# A helical minibinder against an Actinomycetes multi-ubiquitin domain-containing protein

The surface covered by the binder combined a stretch of β-strand with a loop near the target's C-terminus, where arginines flank a proline and lead into a phenylalanine. The target was a multi-ubiquitin domain-containing protein from Actinomycetes, possibly a single domain of it, and the binder was a three-helix design of 70 residues.

Target sequence: MSAIHTSADIDDPSGRHPGEQRTEFVFDVDGTTYEHNHPTITGAEIMAIAGISSSNGLIQILPDGTRKTIAPDETVHLVPGAQFKRRPRFKRG

Starting binder: SAYMFQEMVNYFLELAGEYLKKGSPNDEKELEEVLKEMEDYVNEVGDKEMMLIFLFLKRLFKKLKKIVAQ

In silico complex, binder last:
Amino acid sequence: MSAIHTSADIDDPSGRHPGEQRTEFVFDVDGTTYEHNHPTITGAEIMAIAGISSSNGLIQILPDGTRKTIAPDETVHLVPGAQFKRRPRFKRG
Amino acid sequence: SAYMFQEMVNYFLELAGEYLKKGSPNDEKELEEVLKEMEDYVNEVGDKEMMLIFLFLKRLFKKLKKIVAQ
Repeated sequence: MSAIHTSADIDDPSGRHPGEQRTEFVFDVDGTTYEHNHPTITGAEIMAIAGISSSNGLIQILPDGTRKTIAPDETVHLVPGAQFKRRPRFKRG
Repeated sequence: SAYMFQEMVNYFLELAGEYLKKGSPNDEKELEEVLKEMEDYVNEVGDKEMMLIFLFLKRLFKKLKKIVAQ
């Protein structure tokens, strides 16, 4: 089992520091892939990265297809294939 | 828009499935909120097909609450 890597802007191993891991964790929000440099992330961080208003809310799509509401302060582990969607809401026109 | 209404219907149905499995009071409250949002939207738009779909989902939710309460 391999971690999924998306390289940072450093494309040369000579730029690495001793003891530093260049492990990138990816997640999908509404079909767009984002990178994170830590295996955990909060709902608020996901929403901020994806540009989702806190008033919308966030949903995780689990591997079995079920939907789980993610609170802003809830910590999520970024396993391979982590998928999220904004909670849909009607906009007042 | 019809796209937003369809998205809300899909969200409702997925959540309804989880509610049927677990009977969570939080899922029940969220389903109620979604129905209220759809009701407001349908009344504003006045689309007959959306109204029929909304009424079906409302009836479905009533049945799900009865099943979960058993």

At the start, binder residues M4, F5 and M8 of helix 1 and M38 and Y41 of helix 2 gathered around target F90. Binder Y11 lay against target I59, R87 and P88, while several binder glutamates faced the strand and the loop arginines.

All structures and effects here were computed, and none was confirmed by experiment. Each candidate carried one swap and was compared with the baseline, the best design up to that point.

## 1. E14D

Shortening binder E14 to aspartate gave a predicted loss. The helix 1 glutamate had rested against target R67, and with aspartate the complex could not be placed reliably. The charge was unchanged, so the missing methylene may have been needed to reach along the arginine.

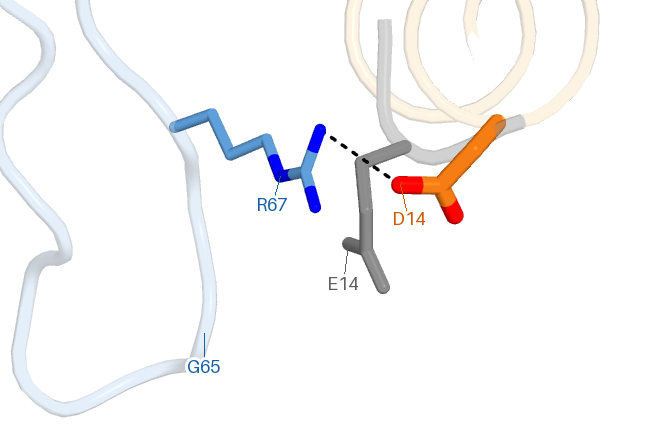
E14D near target G65 and R67, with the old side chain in gray, the new one in orange and target residues in blue. Dashes in these pictures mark polar contacts in a single prediction; the text goes by what most predictions agree on, which may be fewer bonds.

## 2. E37D

The E37D candidate was predicted to bind more weakly. From helix 2, E37 had formed salt bridges with target R87 and R89 while touching F90. The aspartate version had no dependable binding mode, perhaps because a shorter side chain could not span those arginines.

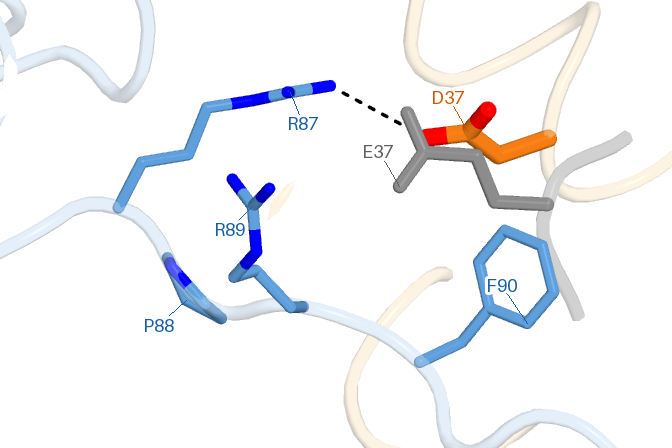
E37D beside target R87, P88, R89 and F90.

## 3. E30T

Threonine in place of binder E30 produced a predicted loss. This helix 2 glutamate had paired with target R87, and without it the docking became uncertain. Threonine can hydrogen bond, but it is short and neutral, and probably could not replace the ion pair.

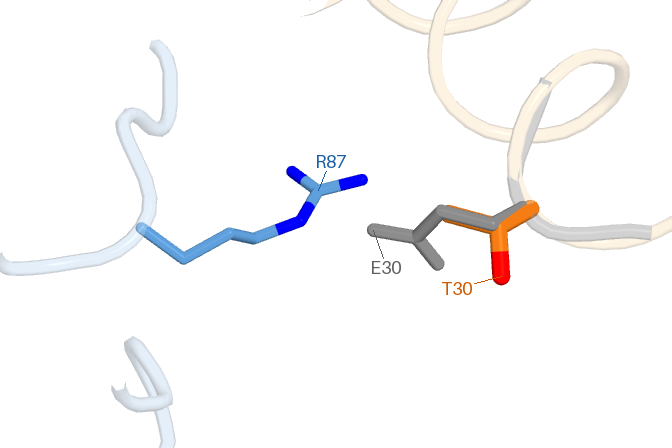
E30T near target R87, with the variant laid onto the earlier design's pose.

## 4. E37L

With E37L, the binder was predicted to bind more weakly. Leucine might have suited neighbouring target F90, but it offered no charge to R87 or R89, and no convincing pose emerged. Read alongside aspartate, this suggested that the position needed both glutamate's charge and its length.

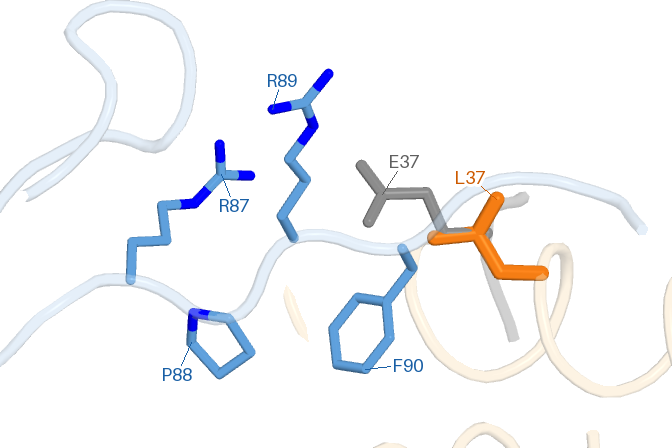
E37L and the target loop residues R87, P88, R89 and F90.

## 5. E30V

Valine at binder position 30 brought a predicted loss. It removed the carboxylate that had met target R87, and the binder's placement was unreliable. Valine shares threonine's branched shape, so the similar outcomes were consistent with the missing acid mattering more than the polarity of its replacement.

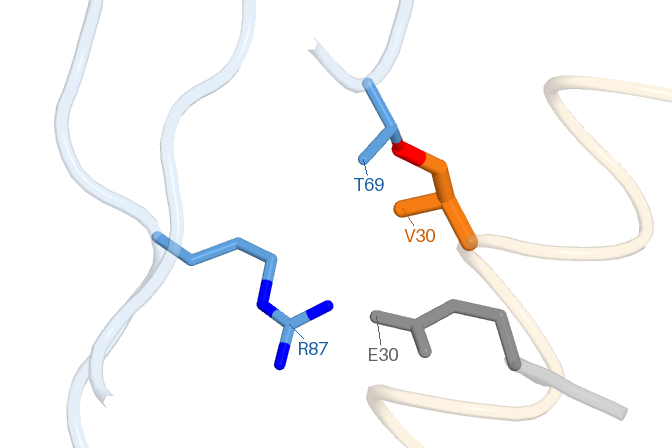
E30V shown with target T69 and R87.

## 6. E30L

The E30L swap was predicted to weaken binding. Leucine is longer than valine and more at home in a helix, yet the complex remained poorly defined. That made β-branching an unlikely common cause at this position and pointed again to the lost salt bridge with target R87.

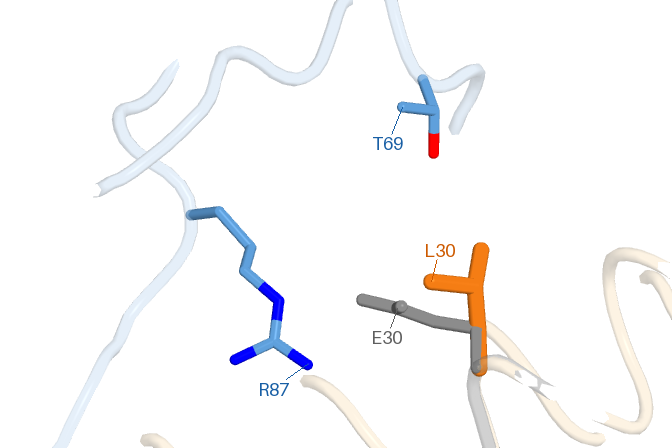
E30L near target T69 and R87, with the variant superimposed on the earlier design's pose.

## 7. E7N

Replacing binder E7 with asparagine led to a predicted loss. In helix 1, E7 had paired with target R86 and leaned on P88, whereas the variant gave no trustworthy arrangement. Asparagine is neutral, shorter and less favourable in helices, and any of these could have contributed.

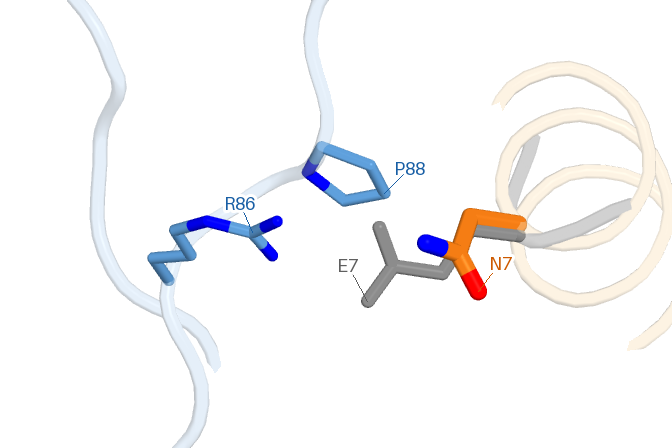
E7N near target R86 and P88, with the variant laid onto the earlier design's pose.

## 8. L57N

The L57N candidate was predicted to bind more weakly. Binder L57, in helix 3, had made no consistent contact with the target, so the uncertain docking that followed had no direct interface explanation. A polar residue here may have disturbed the hydrophobic packing that held the helices together.

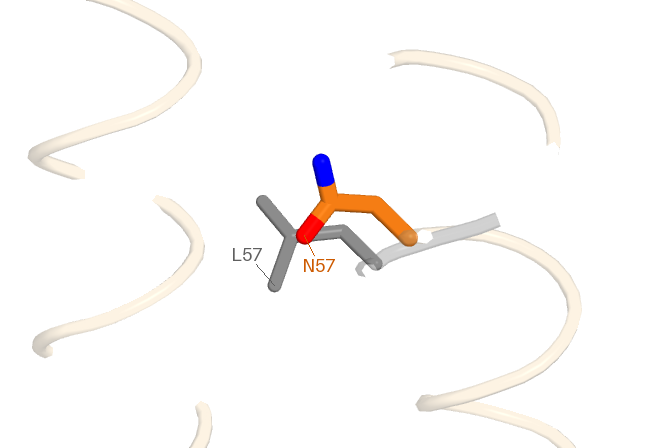
L57N, with no target residue close enough to be drawn.

## 9. E14K

Reversing the charge at binder position 14 with E14K gave a predicted loss. A lysine now stood where glutamate had lain along target R67, and the binder found no reliable position. Repulsion was a plausible cause, although the aspartate result showed that negative charge alone was insufficient.

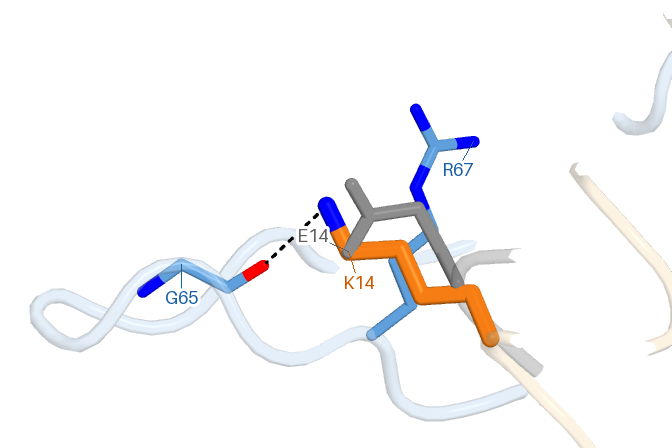
E14K beside target G65 and R67.

## 10. D27Q

Exchanging binder D27 for glutamine gave a large predicted gain. Neither side chain at this helix 2 position kept up a contact with the target, and the new interactions appeared on helix 1. Binder Y11 now reached target R67, binder E18 formed a salt bridge with that same arginine, and binder K22 paired with target D64.

The effect therefore seemed indirect. Glutamine generally suits a helix better than aspartate, and removing the charge may also have adjusted how the helices sat against the strand. The contacts did not establish a mechanism. D27Q was carried forward into the new baseline.

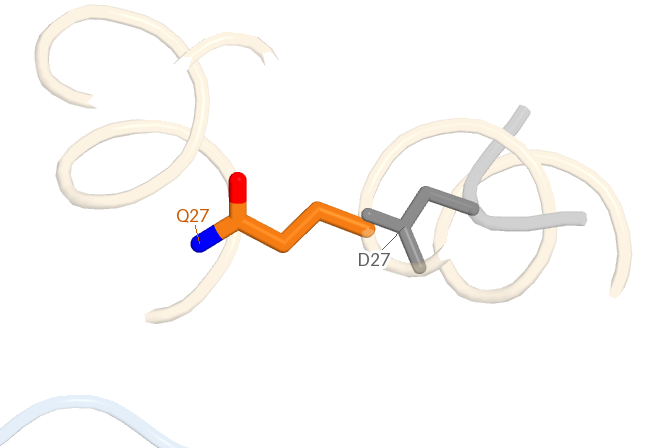
D27Q, with no target residue near enough to appear.

## 11. D40W

On the D27Q baseline, tryptophan at binder position 40 caused a large predicted loss. D40, in helix 2, had no persistent target partner, while W40 lay against target F90 and R92. Meanwhile, binder M8 lost its contact with target R89. The bulky ring may have displaced the loop from a better fit, or the lost acid may have mattered near such a basic surface.

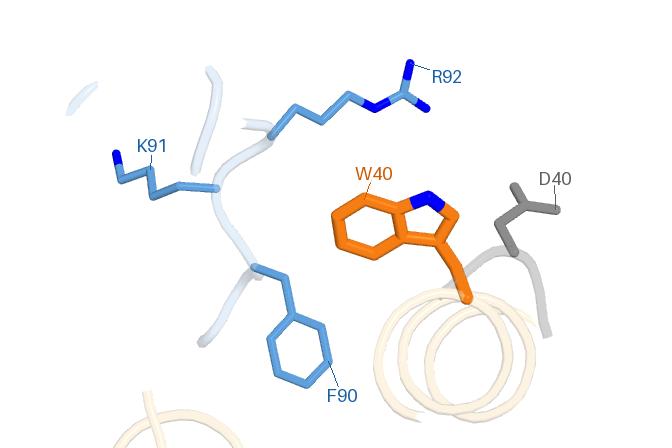
D40W alongside target F90, K91 and R92.

## 12. K63I

The K63I candidate was predicted to bind more weakly. Neither lysine nor isoleucine at this helix 3 position of the binder engaged the target consistently, so the contacts left the result unexplained. An effect on the binder's own helix was possible.

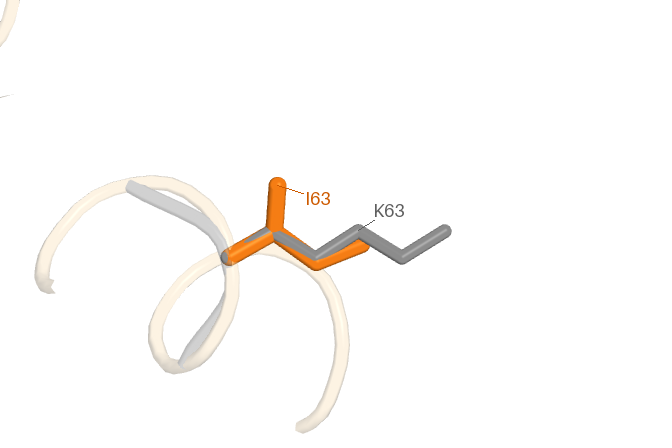
K63I, with the old binder laid onto the new pose and no target residue within drawing range.

## 13. K22R

Arginine in place of binder K22 produced a large predicted loss. The helix 1 lysine had paired with target D64 and had both hydrogen bonded to and rested against T66. Arginine kept the salt bridge but gave up the T66 interactions, and binder M8 again lost touch with target R89. Positive charge was evidently not enough, and lysine's compact tip probably fitted this spot better than a broad guanidinium group.

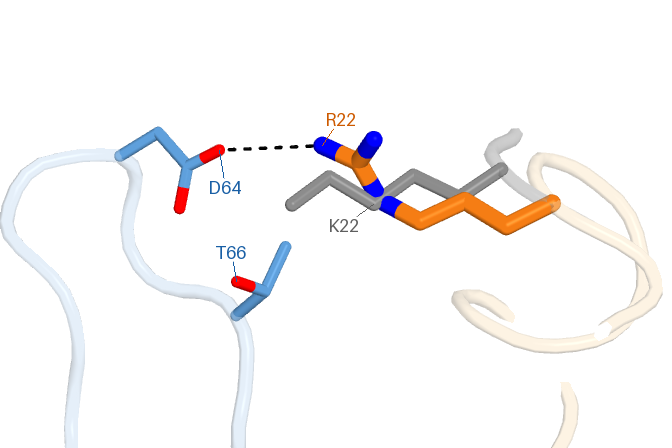
K22R facing target D64 and T66.

## 14. K22L

With K22L, the binder was predicted to bind much more weakly. Leucine only grazed target T66, and both the hydrogen bond and the D64 salt bridge were gone. Arginine and leucine each gave up the close fit to T66, suggesting that lysine's value lay in serving both target residues at once.

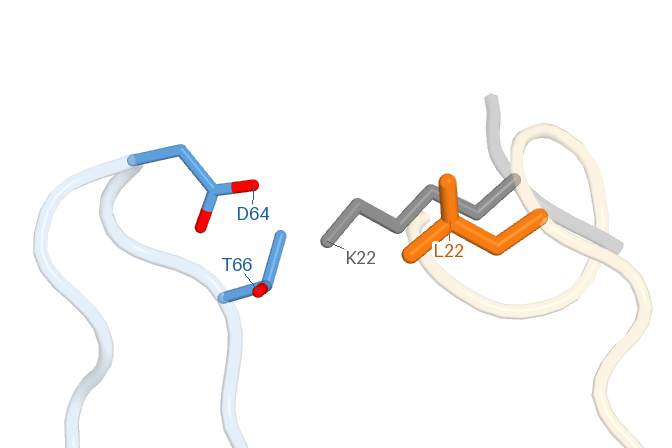
K22L next to target D64 and T66.

## 15. E18M

Swapping binder E18 for methionine resulted in a large predicted loss. In the baseline, this helix 1 glutamate had touched target T66, hydrogen bonded to the backbone of R67 and paired with its side chain. Methionine has comparable reach but no carboxylate, and the binding mode became uncertain. The strand likely needed a polar partner here, for its backbone as well as its charge.

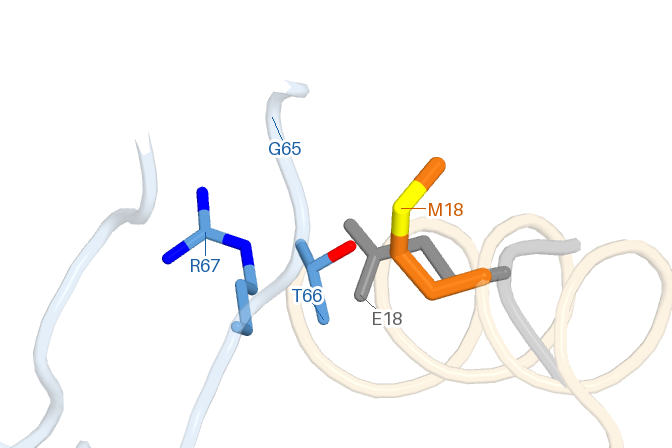
E18M beside target G65, T66 and R67.

## 16. E30Y

The E30Y candidate was predicted to bind much more weakly. An aromatic ring can stack against arginine, but exchanging the salt bridge to target R87 for that possibility left no credible pose. Small, aliphatic and aromatic replacements had now all fared worse than glutamate, and their shared lack of negative charge was the simplest explanation.

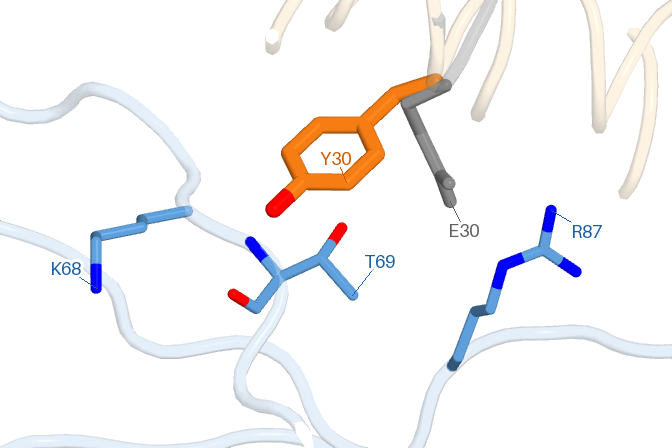
E30Y near target K68, T69 and R87, with the variant overlaid on the earlier design's pose.

## 17. Y41F

Removing the hydroxyl of binder Y41 through Y41F gave a large predicted loss. Both rings lay against target F90 from helix 2, so the contacts did not account for the difference. The hydroxyl may have helped orient the ring or suited a partly solvent-exposed edge, but this remained speculation.

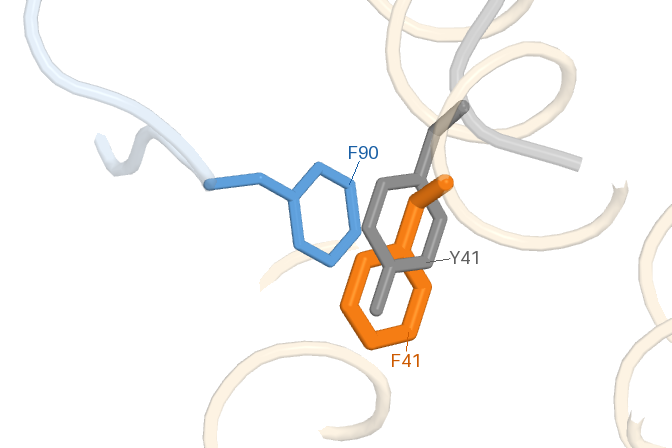
Y41F against target F90.

## 18. L15I

Changing binder L15 to isoleucine gave a predicted gain. Leucine had only brushed target R67 from helix 1, whereas isoleucine settled against it. Moving the branch closer to the backbone may have provided a better surface for the arginine's aliphatic stem.

Elsewhere, binder N26 came into contact with target K68 and T69, while binder E7 lost its salt bridge to target R86. This suggested a small shift toward the strand, and indicated that the R86 pairing was dispensable in this setting. L15I joined D27Q in the baseline.

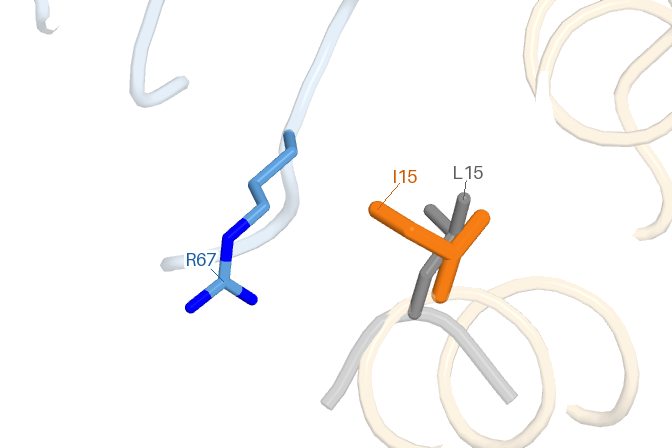
L15I beside target R67.

## 19. D40W

On the baseline carrying D27Q and L15I, the D40W swap brought a large predicted loss. Binder D40 still had no steady partner on the target, and this time the tryptophan variant could not be docked with confidence. The same direction on both backgrounds suggested that added bulk, loss of the acid, or both were poorly tolerated beside the target loop.

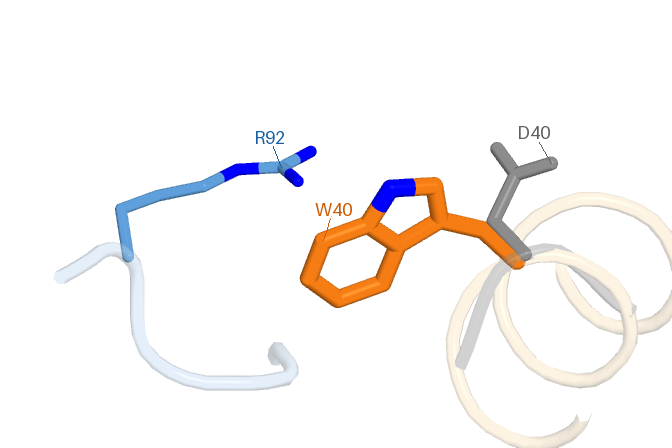
D40W near target R92, with the variant laid onto the earlier design's pose.

## The resulting design and what this target wants

The best design carried L15I and D27Q. It was predicted to bind much more tightly than the starting binder, with a confidently modelled interface.

Final binder: SAYMFQEMVNYFLEIAGEYLKKGSPNQEKELEEVLKEMEDYVNEVGDKEMMLIFLFLKRLFKKLKKIVAQ

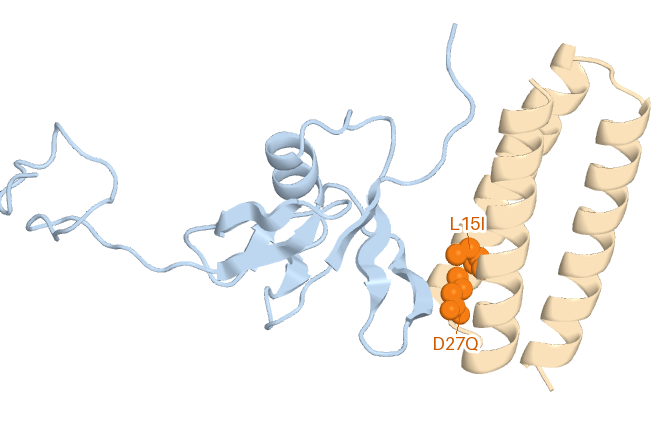
The whole final complex, with the target in pale blue, the binder in pale orange and the side chains that differ from the start as orange spheres.

At the target loop, the predictions favored a hydrophobic cradle for F90, built from binder M4, F5, M8, M38 and Y41, with binder Y11 linking the loop to target I59 and R67. Of these, only position 41 was varied, and tyrosine was preferred over phenylalanine.

Around that cradle, they favored full-length glutamates: binder E37 for target R87 and R89, E30 for R87 and T69, and E14 and E18 for R67. Binder E7, against target P88, was preferred over asparagine. Along the strand, the preferred partners were isoleucine at binder position 15 against target R67 and lysine at 22 for target D64 and T66, while the unvaried binder N26 hydrogen bonded to the backbone of target T69. Away from direct contact, glutamine at binder position 27 was strongly favored over aspartate.

The predictions argued against shortening, neutralizing or reversing the interface acids, placing tryptophan at binder position 40, or replacing L57 with asparagine or K63 with isoleucine in helix 3. Even conservative swaps such as K22R and Y41F carried large predicted losses, so the modelled surface favored particular side-chain shapes as well as complementary charge.